Varying a two-helix binder against alanine racemase

The binder in this series covered a patch of alanine racemase, from unclassified Elusimicrobiota, made up of one helix face, a short stretch of another helix and the neighboring loops. The patch mixed charged side chains with leucine, tyrosine and methionine.

The target sequence: MTPAATVPALLRPTWAEINLDAVRANLRQLRSGLPSGTQLLFVVKANAYGHGAVPLSLLAQQERLCDRLGVSCIEEGIELRKAGVTLPILVLGSIYPFSGFDAALEHGLAVTIASAEAARSLSEAAARTGKPAACHVKVDTGMGRIGMRRPSASATVQIIRGLVGITLEGIYTHLSSAESDAAYTRLQLRHFSDTLQACGLSDAHGVLRHAAASYAAVSYPDSVFDMIRPGLACYGLMDGFAPAMTLKSRIVFLKDVRSGASIGYGRTFRAPRQLKLATLPIGYADGYARRFSNTAEVLVRGRRCRVAGAVSMDMIVVDVSSVPGAQVGDEAVLIGAQGEDRITAQDLAQWAGTISYEVATAISARVPRMWL

The starting design, a 68-residue minibinder: SEEEDRRLEREFGEAIDALADVVERLLARGEINEEQFDDLFDALFELAHEFNAVMQARKAARRARERS

The predicted pose of the binder on its target:
């Protein structure tokens, strides 16, 4: 499926463009940095961080850009299977109620196990469905204490080896602070290695050992083990990778505001001159956060234009006074490049006091995606 | 300075590794139990977290001076 990239005529002119060449380049860059034989699990949870899980999973499958896919829940895995995805899929989220294991097995999904009870329930589901069950044991490393502690992980591995119909495919932990806390991250890796040893998996032939998401895969060679689970880097939501999402709208209304209007410009001062304000049909129902009010910028004709006033449910107003010839129908870029300038998901994260994951993932289903 | 911050982070990391070595040896010798092991490692995680908060504050203060 590779139609010529065209922007369809939209009745509401607000859309996201997903650059497939960026996704290809990012996945190839990650793979090229891996030791031979190391697996790449492409994380496509939360609709591929807002980029479109189905189209991107099919792309990655068709072009062999990854070895496995990672989702957060069974429903996400089922959606991919219904769309024709045949790559191995791991459900990274804990599964409850355990009756969900039947659906996971019927759709050929590998599941995460965080307790001996879950392991036994998975074995029972394998018996009920007649389907083989693949699982990954999740180990808790860190202060959160979520998942199995070292002795429980070792005991659960032994239980799994004795259960019928179930295969230990992998064992993993999540590095919660790889971007921001090196000492904490190295303690997690140390704890994970100690746990692998207790499980008899220091040399894990036939069992995938994995810990690294995007940042650790780039920055901590010792965190790679047998597989990496990149998400952020795949979408260019971190430095060193190509941004895949461009968020666009068009001016639908222009209004001149007189000198002395008391909105938008320092509430203790009157505007010293007339302003030109443009309305863009994007608001917080589209995932453009209220926190962007009076702070975020957009690009119009290559110029930065500040959001003037509060972000409403369906629209924002931007100050286009510095844009000669601004007119209804002009394209506005809210994430991405225009001319020589660029607004990044990281810029929006900074303006909203959040992270780039939230910015991209928050762009709602109401904003159509165009895979180009 | 950025160079001083990198040195402090390296030195802290080495100290944390040395402490973790001791805790692991005590467990391997049977001189602490699994609960004591977890408690000691949790203390190391807490120390690393607090050190990182200090380092982030130093970096933010430096960035603020560079903007002024």
């Amino acid at each position: 499926m590779t139609p010529a990239a065209t922007v369809p005529a939209l009745l509401r002119p607000t859309w996201a463009e997903i650059n497939l060449d960026a996704v290809r380049a990012n996945l190839r860059q990650l793979r090229s940095g891996l030791p031979s034989g190391t697996q790449l699990l492409f994380v496509v949870k939360a609709n591929a961080y807002g980029h479109g899980a189905v189209p991107l999973s099919l792309l990655a499958q068709q072009e062999r850009l990854c070895d496995r896919l990672g989702v957060s829940c069974i429903e996400e895995g089922i959606e991919l299977r219904k769309a024709g995805v045949t790559l191995p899929i791991l459900v990274l989220g804990s599964i409850y109620p355990f009756s969900g294991f039947d659906a996971a097995l019927e759709h050929g999904l590998a599941v995460t196990i965080a307790s001996a009870e879950a392991a036994r329930s998975l074995s029972e589901a394998a018996a009920r469905t007649g389907k083989p069950a693949a699982c990954h044991v999740k180990v808790d490393t860190g202060m959160g204490r979520i998942g199995m502690r070292r002795p429980s992980a070792s005991a659960t591995v032994q239980i799994i080896r004795g259960l019928v119909g179930i295969t230990l495919e992998g064992i993993y932990t999540h590095l919660s602070s790889a971007e921001s806390d090196a000492a904490y991250t190295r303690l997690q890796l140390r704890h994970f290695s100690d746990t692998l040893q207790a499980c008899g998996l220091s040399d894990a032939h036939g069992v995938l050992r994995h810990a690294a998401a995007s940042y650790a895969a780039v920055s901590y060679p010792d965190s790679v083990f047998d597989m990496i689970r990149p998400g952020l880097a795949c979408y260019g939501l971190m430095d060193g990778f190509a941004p895949a999402m461009t968020l666009k709208s068009r001016i639908v209304f222009l209004k001149d505001v007189r000198s002395g209007a008391s909105i938008g410009y320092g509430r203790t001062f009157r505007a010293p001159r007339q302003l030109k304000l443009a309305t863009l049909p994007i608001g917080y129902a589209d995932g453009y956060a209220r926190r962007f009010s009076n702070t975020a910028e957009v690009l119009v004709r290559g110029r930065r234009c500040r959001v003037a006033g509060a972000v409403s449910m369906d629209m924002i107003v931007v100050d286009v006074s510095s844009v000669p010839g601004a007119q209804v129908g002009d394209e506005a870029v809210l994430i991405g490049a225009q001319g020589e300038d660029r607004i990044t998901a990281q810029d929006l994260a900074q303006w909203a006091g959040t992270i780039s994951y939230e910015v991209a993932t928050a762009i709602s289903a109401r904003v159509p995606r165009m895979w180009l | 300075s950025e160079e001083e911050d990198r040195r402090l982070e390296r030195e802290f990391g080495e100290a944390i590794d040395a402490l973790a070595d001791v805790v692991e040896r005590l467990l391997a010798r049977g001189e602490i139990n699994e609960e004591q092991f977890d408690d000691l490692f949790d203390a190391l995680f807490e120390l690393a977290h607090e050190f990182n908060a200090v380092m982030q504050a130093r970096k933010a203060a430096r960035r603020a001076r560079e903007r002024s």

The binder's first helix lay along target Ala183, Leu187 and Arg190, while its second ran from target Arg149 and Arg150 toward Tyr184 and Asp181. In each round, a script made substitutions in the current lead, the best design so far. Every structure and outcome described here is a model prediction, not an experimental result.

In round 1, Phe41→Gln + Glu46→Gly made the binder looser than the starting design, according to the prediction. Binder Phe41 had rested against target His191, whereas the glutamine only grazed target Leu187 and Asp194. Position 46 brushed target Met143 either way. Losing the aromatic ring may have mattered, but glycine also tends to destabilize helices, and the two effects could not be separated.

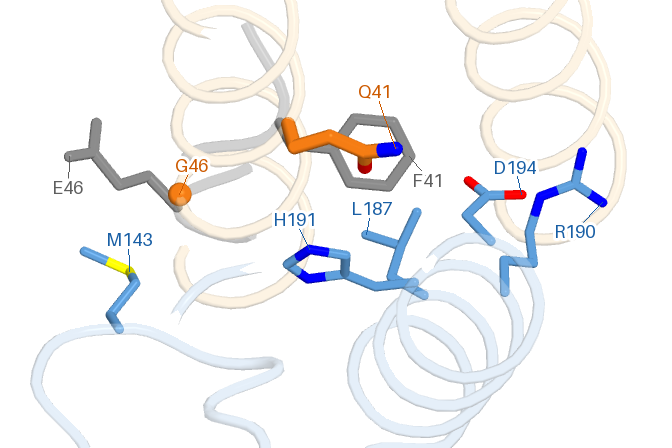
Phe41→Gln + Glu46→Gly near target Met143, Leu187, His191 and Asp194, with old side chains gray, new ones orange and target residues blue. In every panel, a dashed line is a polar contact in that particular model; some don't hold up in repeat predictions, and the text doesn't count them.

In round 2, Glu24→Asp + Asp42→Pro sharply decreased predicted affinity. Binder Glu24 and Asp42 had formed salt bridges with target Arg190 and Arg149, respectively, and the variant could not be placed reliably on the target. Proline within a helix is a natural suspect, although the shorter acid at 24 may have contributed.

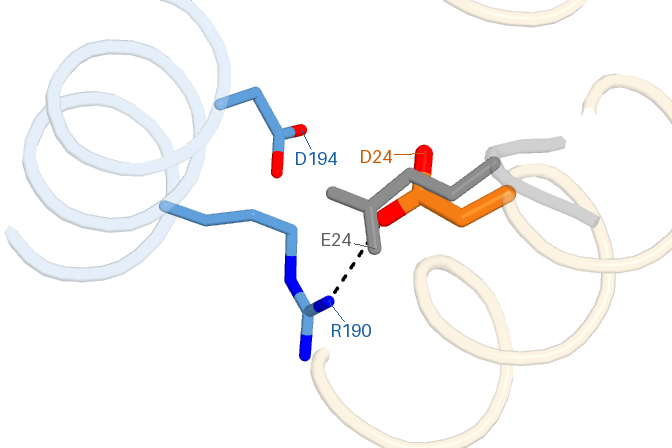
Glu24→Asp beside target Arg190 and Asp194.

With Ala20→His in place for round 3, the binder was predicted to underperform the current lead by a wide margin. The alanine's methyl group had sat against target Arg190, and with histidine no convincing bound arrangement emerged. The ring probably needed more room than this spot offered.

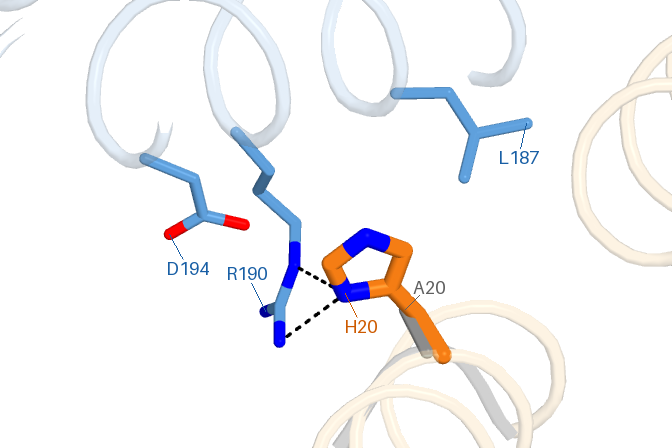
Ala20→His with target Leu187, Arg190 and Asp194.

Round 4 tried Glu34→Asp, and the computed verdict was a gain in affinity. Like the glutamate, the aspartate formed a salt bridge with target Arg150 and touched Pro151. The differences lay nearby: binder Phe37 now met target Arg150 and Asp194, and binder Asp38 gained a hydrogen bond to target His191. The shorter acid may have let this part of the helix settle more snugly. This variant became the current lead.

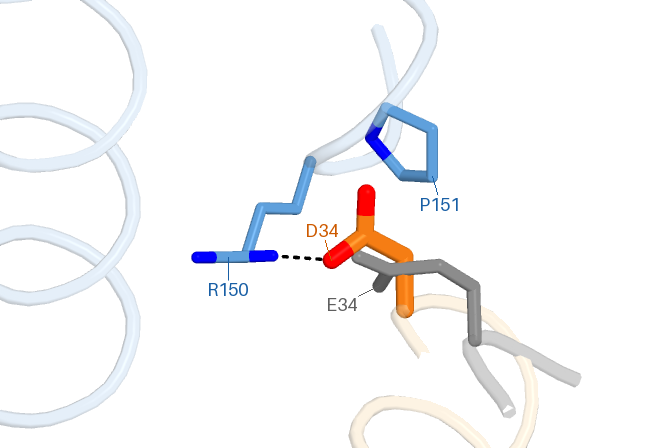
Glu34→Asp next to target Arg150 and Pro151.

In round 5, the model suggested that Ala20→Asp left affinity far lower than before. An acid might seem a good partner for target Arg190, which the alanine had touched, yet the complex could no longer be modelled with confidence. Taken with the histidine result, this suggested that fit mattered more here than charge.

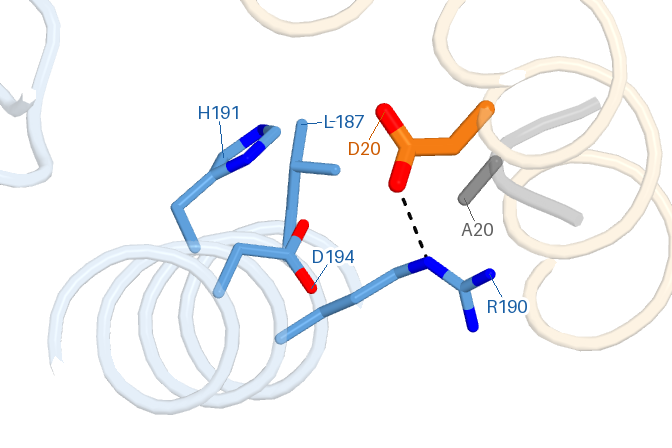
Ala20→Asp among target Leu187, Arg190, His191 and Asp194.

Round 6's Ala48→Trp + Gln56→Ser was predicted to make a much looser binder than the current lead. Binder Ala48 had nestled against target Ala183 and Tyr184, while Gln56 only skimmed target Ser180. The variant gave no dependable structure of the complex. Crowding by the bulky tryptophan seemed the likelier cause, though it was not tested alone.

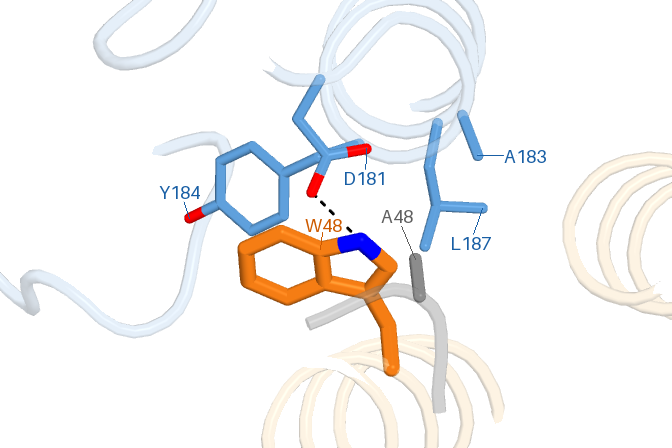
Ala48→Trp with target Asp181, Ala183, Tyr184 and Leu187.

In round 7, Leu27→Phe did not appreciably alter predicted affinity. The leucine had hardly reached target Arg150, and the ring now lay against it. Binder Asp38 also gained a salt bridge with that arginine but lost contact with target Arg149. These shifts may have cancelled out, and the substitution was not kept.

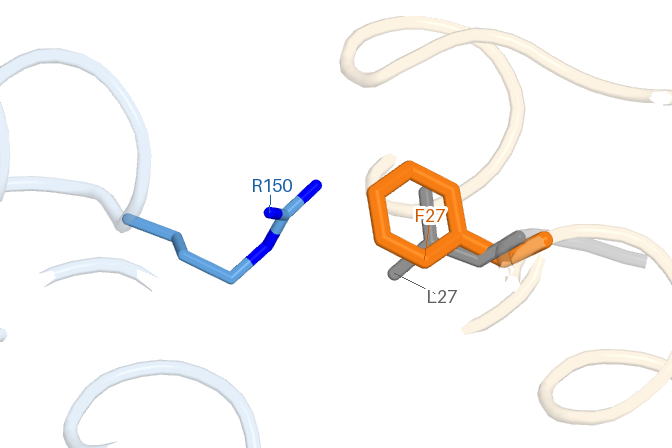
Leu27→Phe beside target Arg150.

Carrying Asp38→Asn in round 8, the binder fell short of the current lead in the prediction. The aspartate had touched target Arg149 and hydrogen-bonded to His191; the asparagine hydrogen-bonded to Arg149 instead. Contacts shifted elsewhere too: target Arg150 traded its salt bridge with binder Asp34 for one with Glu24, and binder Phe41 lost touch with target Leu187. A neutral amide probably suited this arginine-rich area less well than an acid.

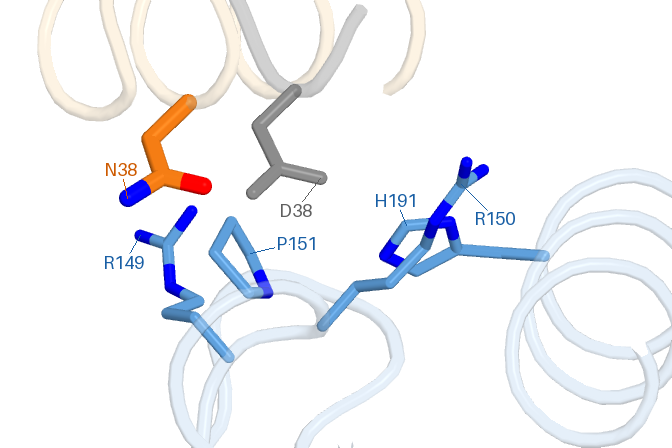
Asp38→Asn with target Arg149, Arg150, Pro151 and His191.

For round 9's Asp38→Glu + His49→Arg, the computed result was a large gain in affinity. Binder Glu38 kept the hydrogen bond to target His191 and added a salt bridge with Arg149, a hydrogen bond to the backbone of Arg150 and contact with Pro151. Binder Phe37 also reached target His191. Binder Arg49, like the histidine before it, made only glancing contact. The extra reach of glutamate was the more plausible explanation, but neither substitution was tried alone. Both were carried forward in the new lead.

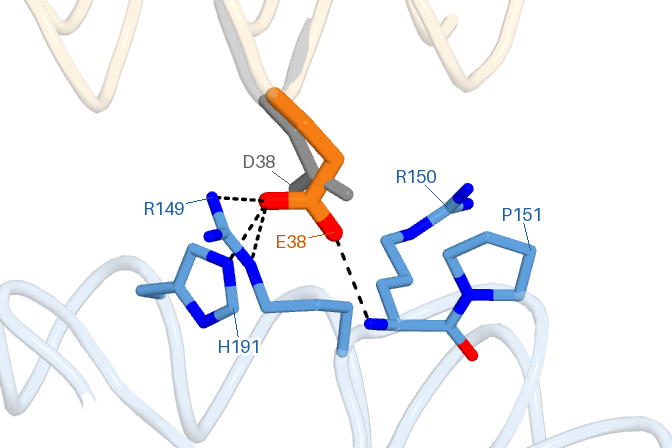
Asp38→Glu with target Arg149, Arg150, Pro151 and His191.

In round 10, the model indicated that Glu11→Leu + Asp17→Glu left affinity about where it was. Binder position 11 had no lasting contact with the target in either form. Asp17 had paired with target Arg186 and Arg190, and Glu17 kept only the Arg190 bridge, while binder Phe37 and Phe45 slipped away from target His191. Those losses were apparently tolerable, but the current lead stayed.

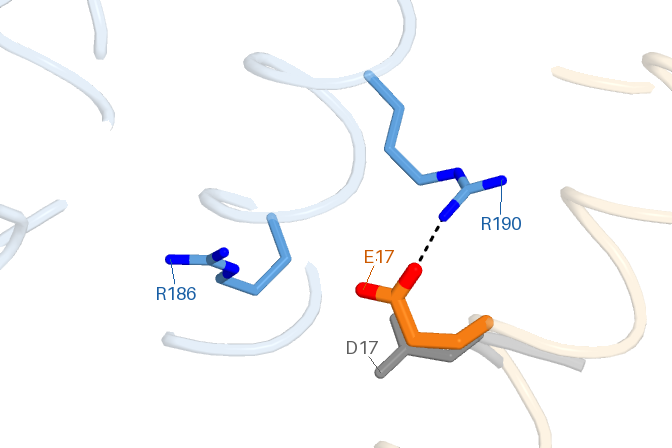
Asp17→Glu near target Arg186 and Arg190.

In round 11, Ala20→Met + Glu38→Gln gave a far looser binder in the model. The methionine kept alanine's contact with target Arg190 and also reached Leu187. The glutamine still hydrogen-bonded to target His191, but lost the Arg149 salt bridge, the bond to the Arg150 backbone and the Pro151 contact. Both added bulk at 20 and lost charge at 38 had fared poorly before, so either could have been responsible.

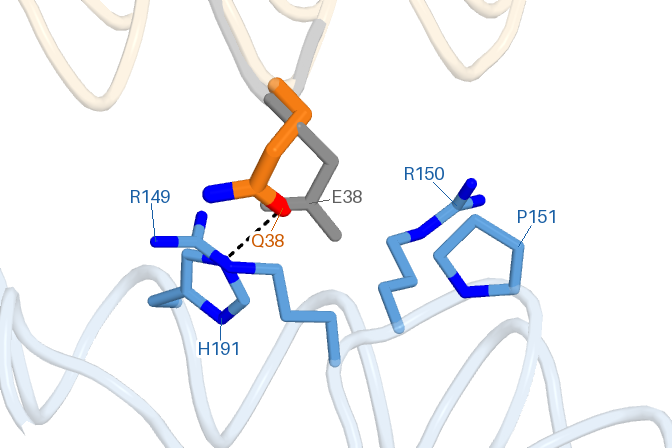
Glu38→Gln with target Arg149, Arg150, Pro151 and His191.

Round 12's Ala20→Leu + Asp34→Leu greatly reduced predicted affinity. Binder Ala20 had leaned on target Arg190, and Asp34 had paired with target Arg150; with the leucines, the model found no trustworthy placement. Crowding at 20, removal of the charge at 34, or both could explain it.

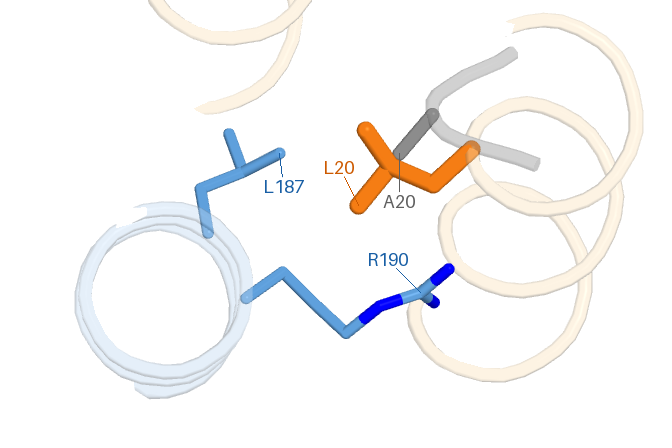
Ala20→Leu beside target Leu187 and Arg190.

With Arg49→Met + Glu50→Arg in round 13, the binder was predicted to roughly match the current lead. Where the arginine had only brushed target Met143 and Asp181, the methionine settled against Met143 and Tyr184. Position 50 made no consistent contact before or after. Arginine at 49 therefore seemed replaceable, though the pair was not adopted.

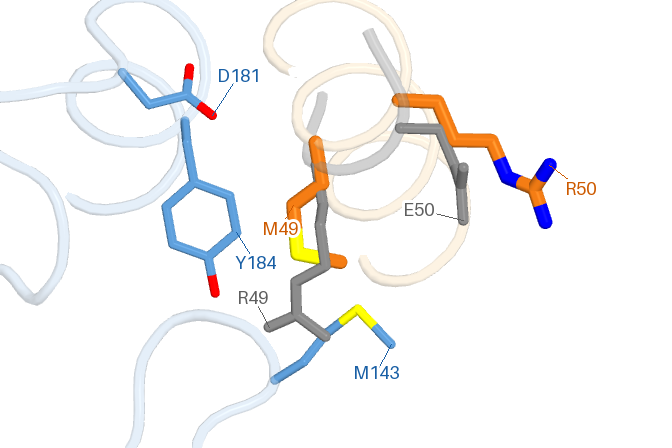
Arg49→Met + Glu50→Arg with target Met143, Asp181 and Tyr184.

Round 14 brought Phe41→Tyr + Glu46→Lys, and the prediction showed no real difference. The ring at 41 stayed on target His191 while exchanging contact with Arg190 for Leu187, and position 46 still only grazed target Met143. Alongside round 1, this fitted a preference for an aromatic ring at 41, without proving it. The current lead was unchanged.

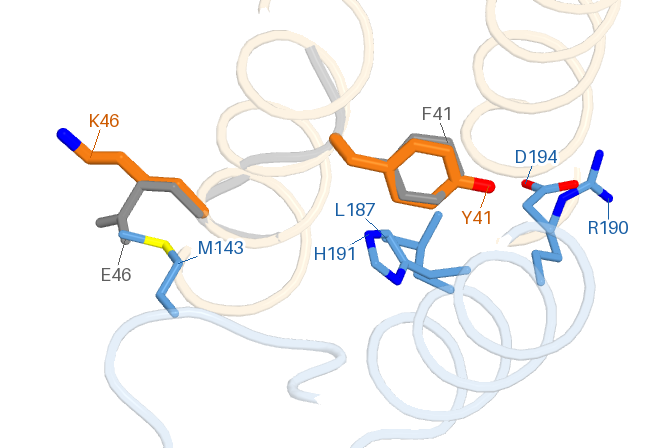
Phe41→Tyr + Glu46→Lys with target Met143, Leu187, Arg190 and His191.

In round 15, the model suggested that Gln56→Asp left affinity much as before. The glutamine's faint contact with target Ser180 disappeared, so it had probably contributed little. The lead kept its glutamine.

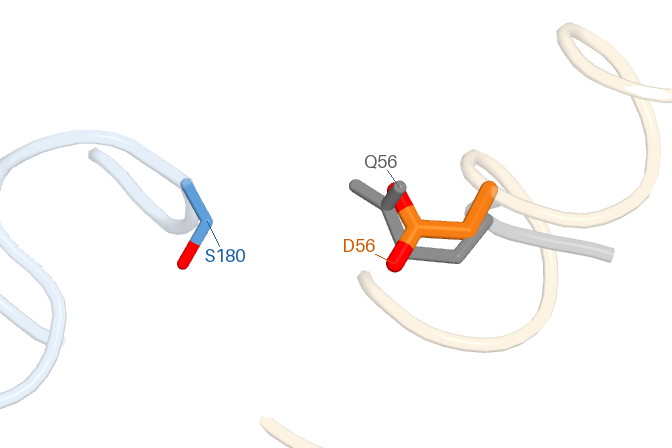
Gln56→Asp near target Ser180.

In round 16, Ile16→Val was predicted to make the binder neither tighter nor looser. Both branched side chains rested on target Leu187, and the smaller one apparently sufficed. The lead kept its isoleucine.

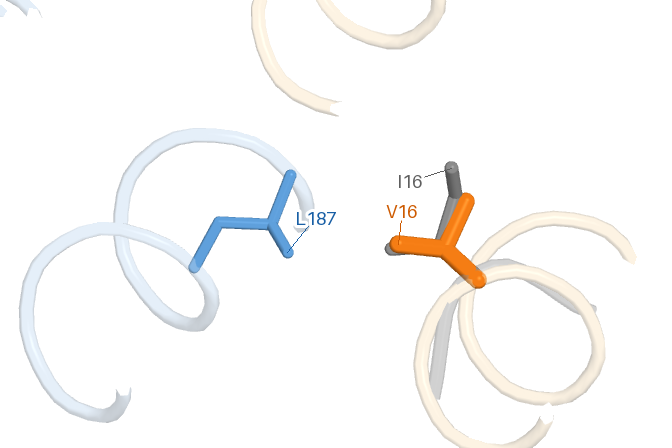
Ile16→Val beside target Leu187.

The best design overall was the one from round 9, which carried Glu34→Asp + Asp38→Glu + His49→Arg and was predicted to bind far better than the start.

Its sequence: SEEEDRRLEREFGEAIDALADVVERLLARGEINDEQFEDLFDALFELAREFNAVMQARKAARRARERS

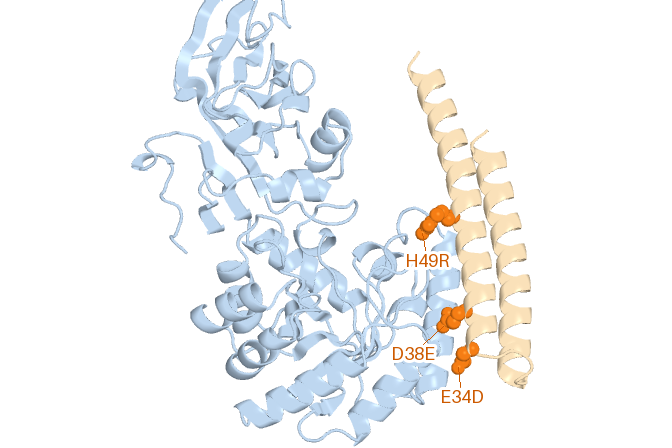
The whole final complex, with the target pale blue, the binder pale orange and the side chains that differ from the start shown as orange spheres.

Against this target, the predictions favored acidic side chains of suitable length facing the arginines. The best combination had aspartate at binder position 34, paired with target Arg150, and glutamate at 38, reaching target Arg149, His191 and the Arg150 backbone. Binder Asp42 also paired with target Arg149, while binder Asp17, Asp21 and Glu24 surrounded target Arg190.

Nonpolar side chains supplied most of the remaining interface. Binder Phe37 and Phe41 lay on target His191, binder Ile16 and Leu44 on target Leu187, and binder Phe45 spanned the target's Thr141 loop and the helix bearing Tyr184. Valine at 16 and tyrosine at 41 were tolerated, and positions 11, 27, 46, 49, 50 and 56 each accepted some change.

The predictions also favored keeping alanine at 20 and probably at 48, where the binder sat close to the target. They argued against larger side chains there and against neutral amides at 38. Less certainly, because these came in paired substitutions, they disfavored removing the acid at 34 or the ring at 41, and putting proline or glycine into the second helix.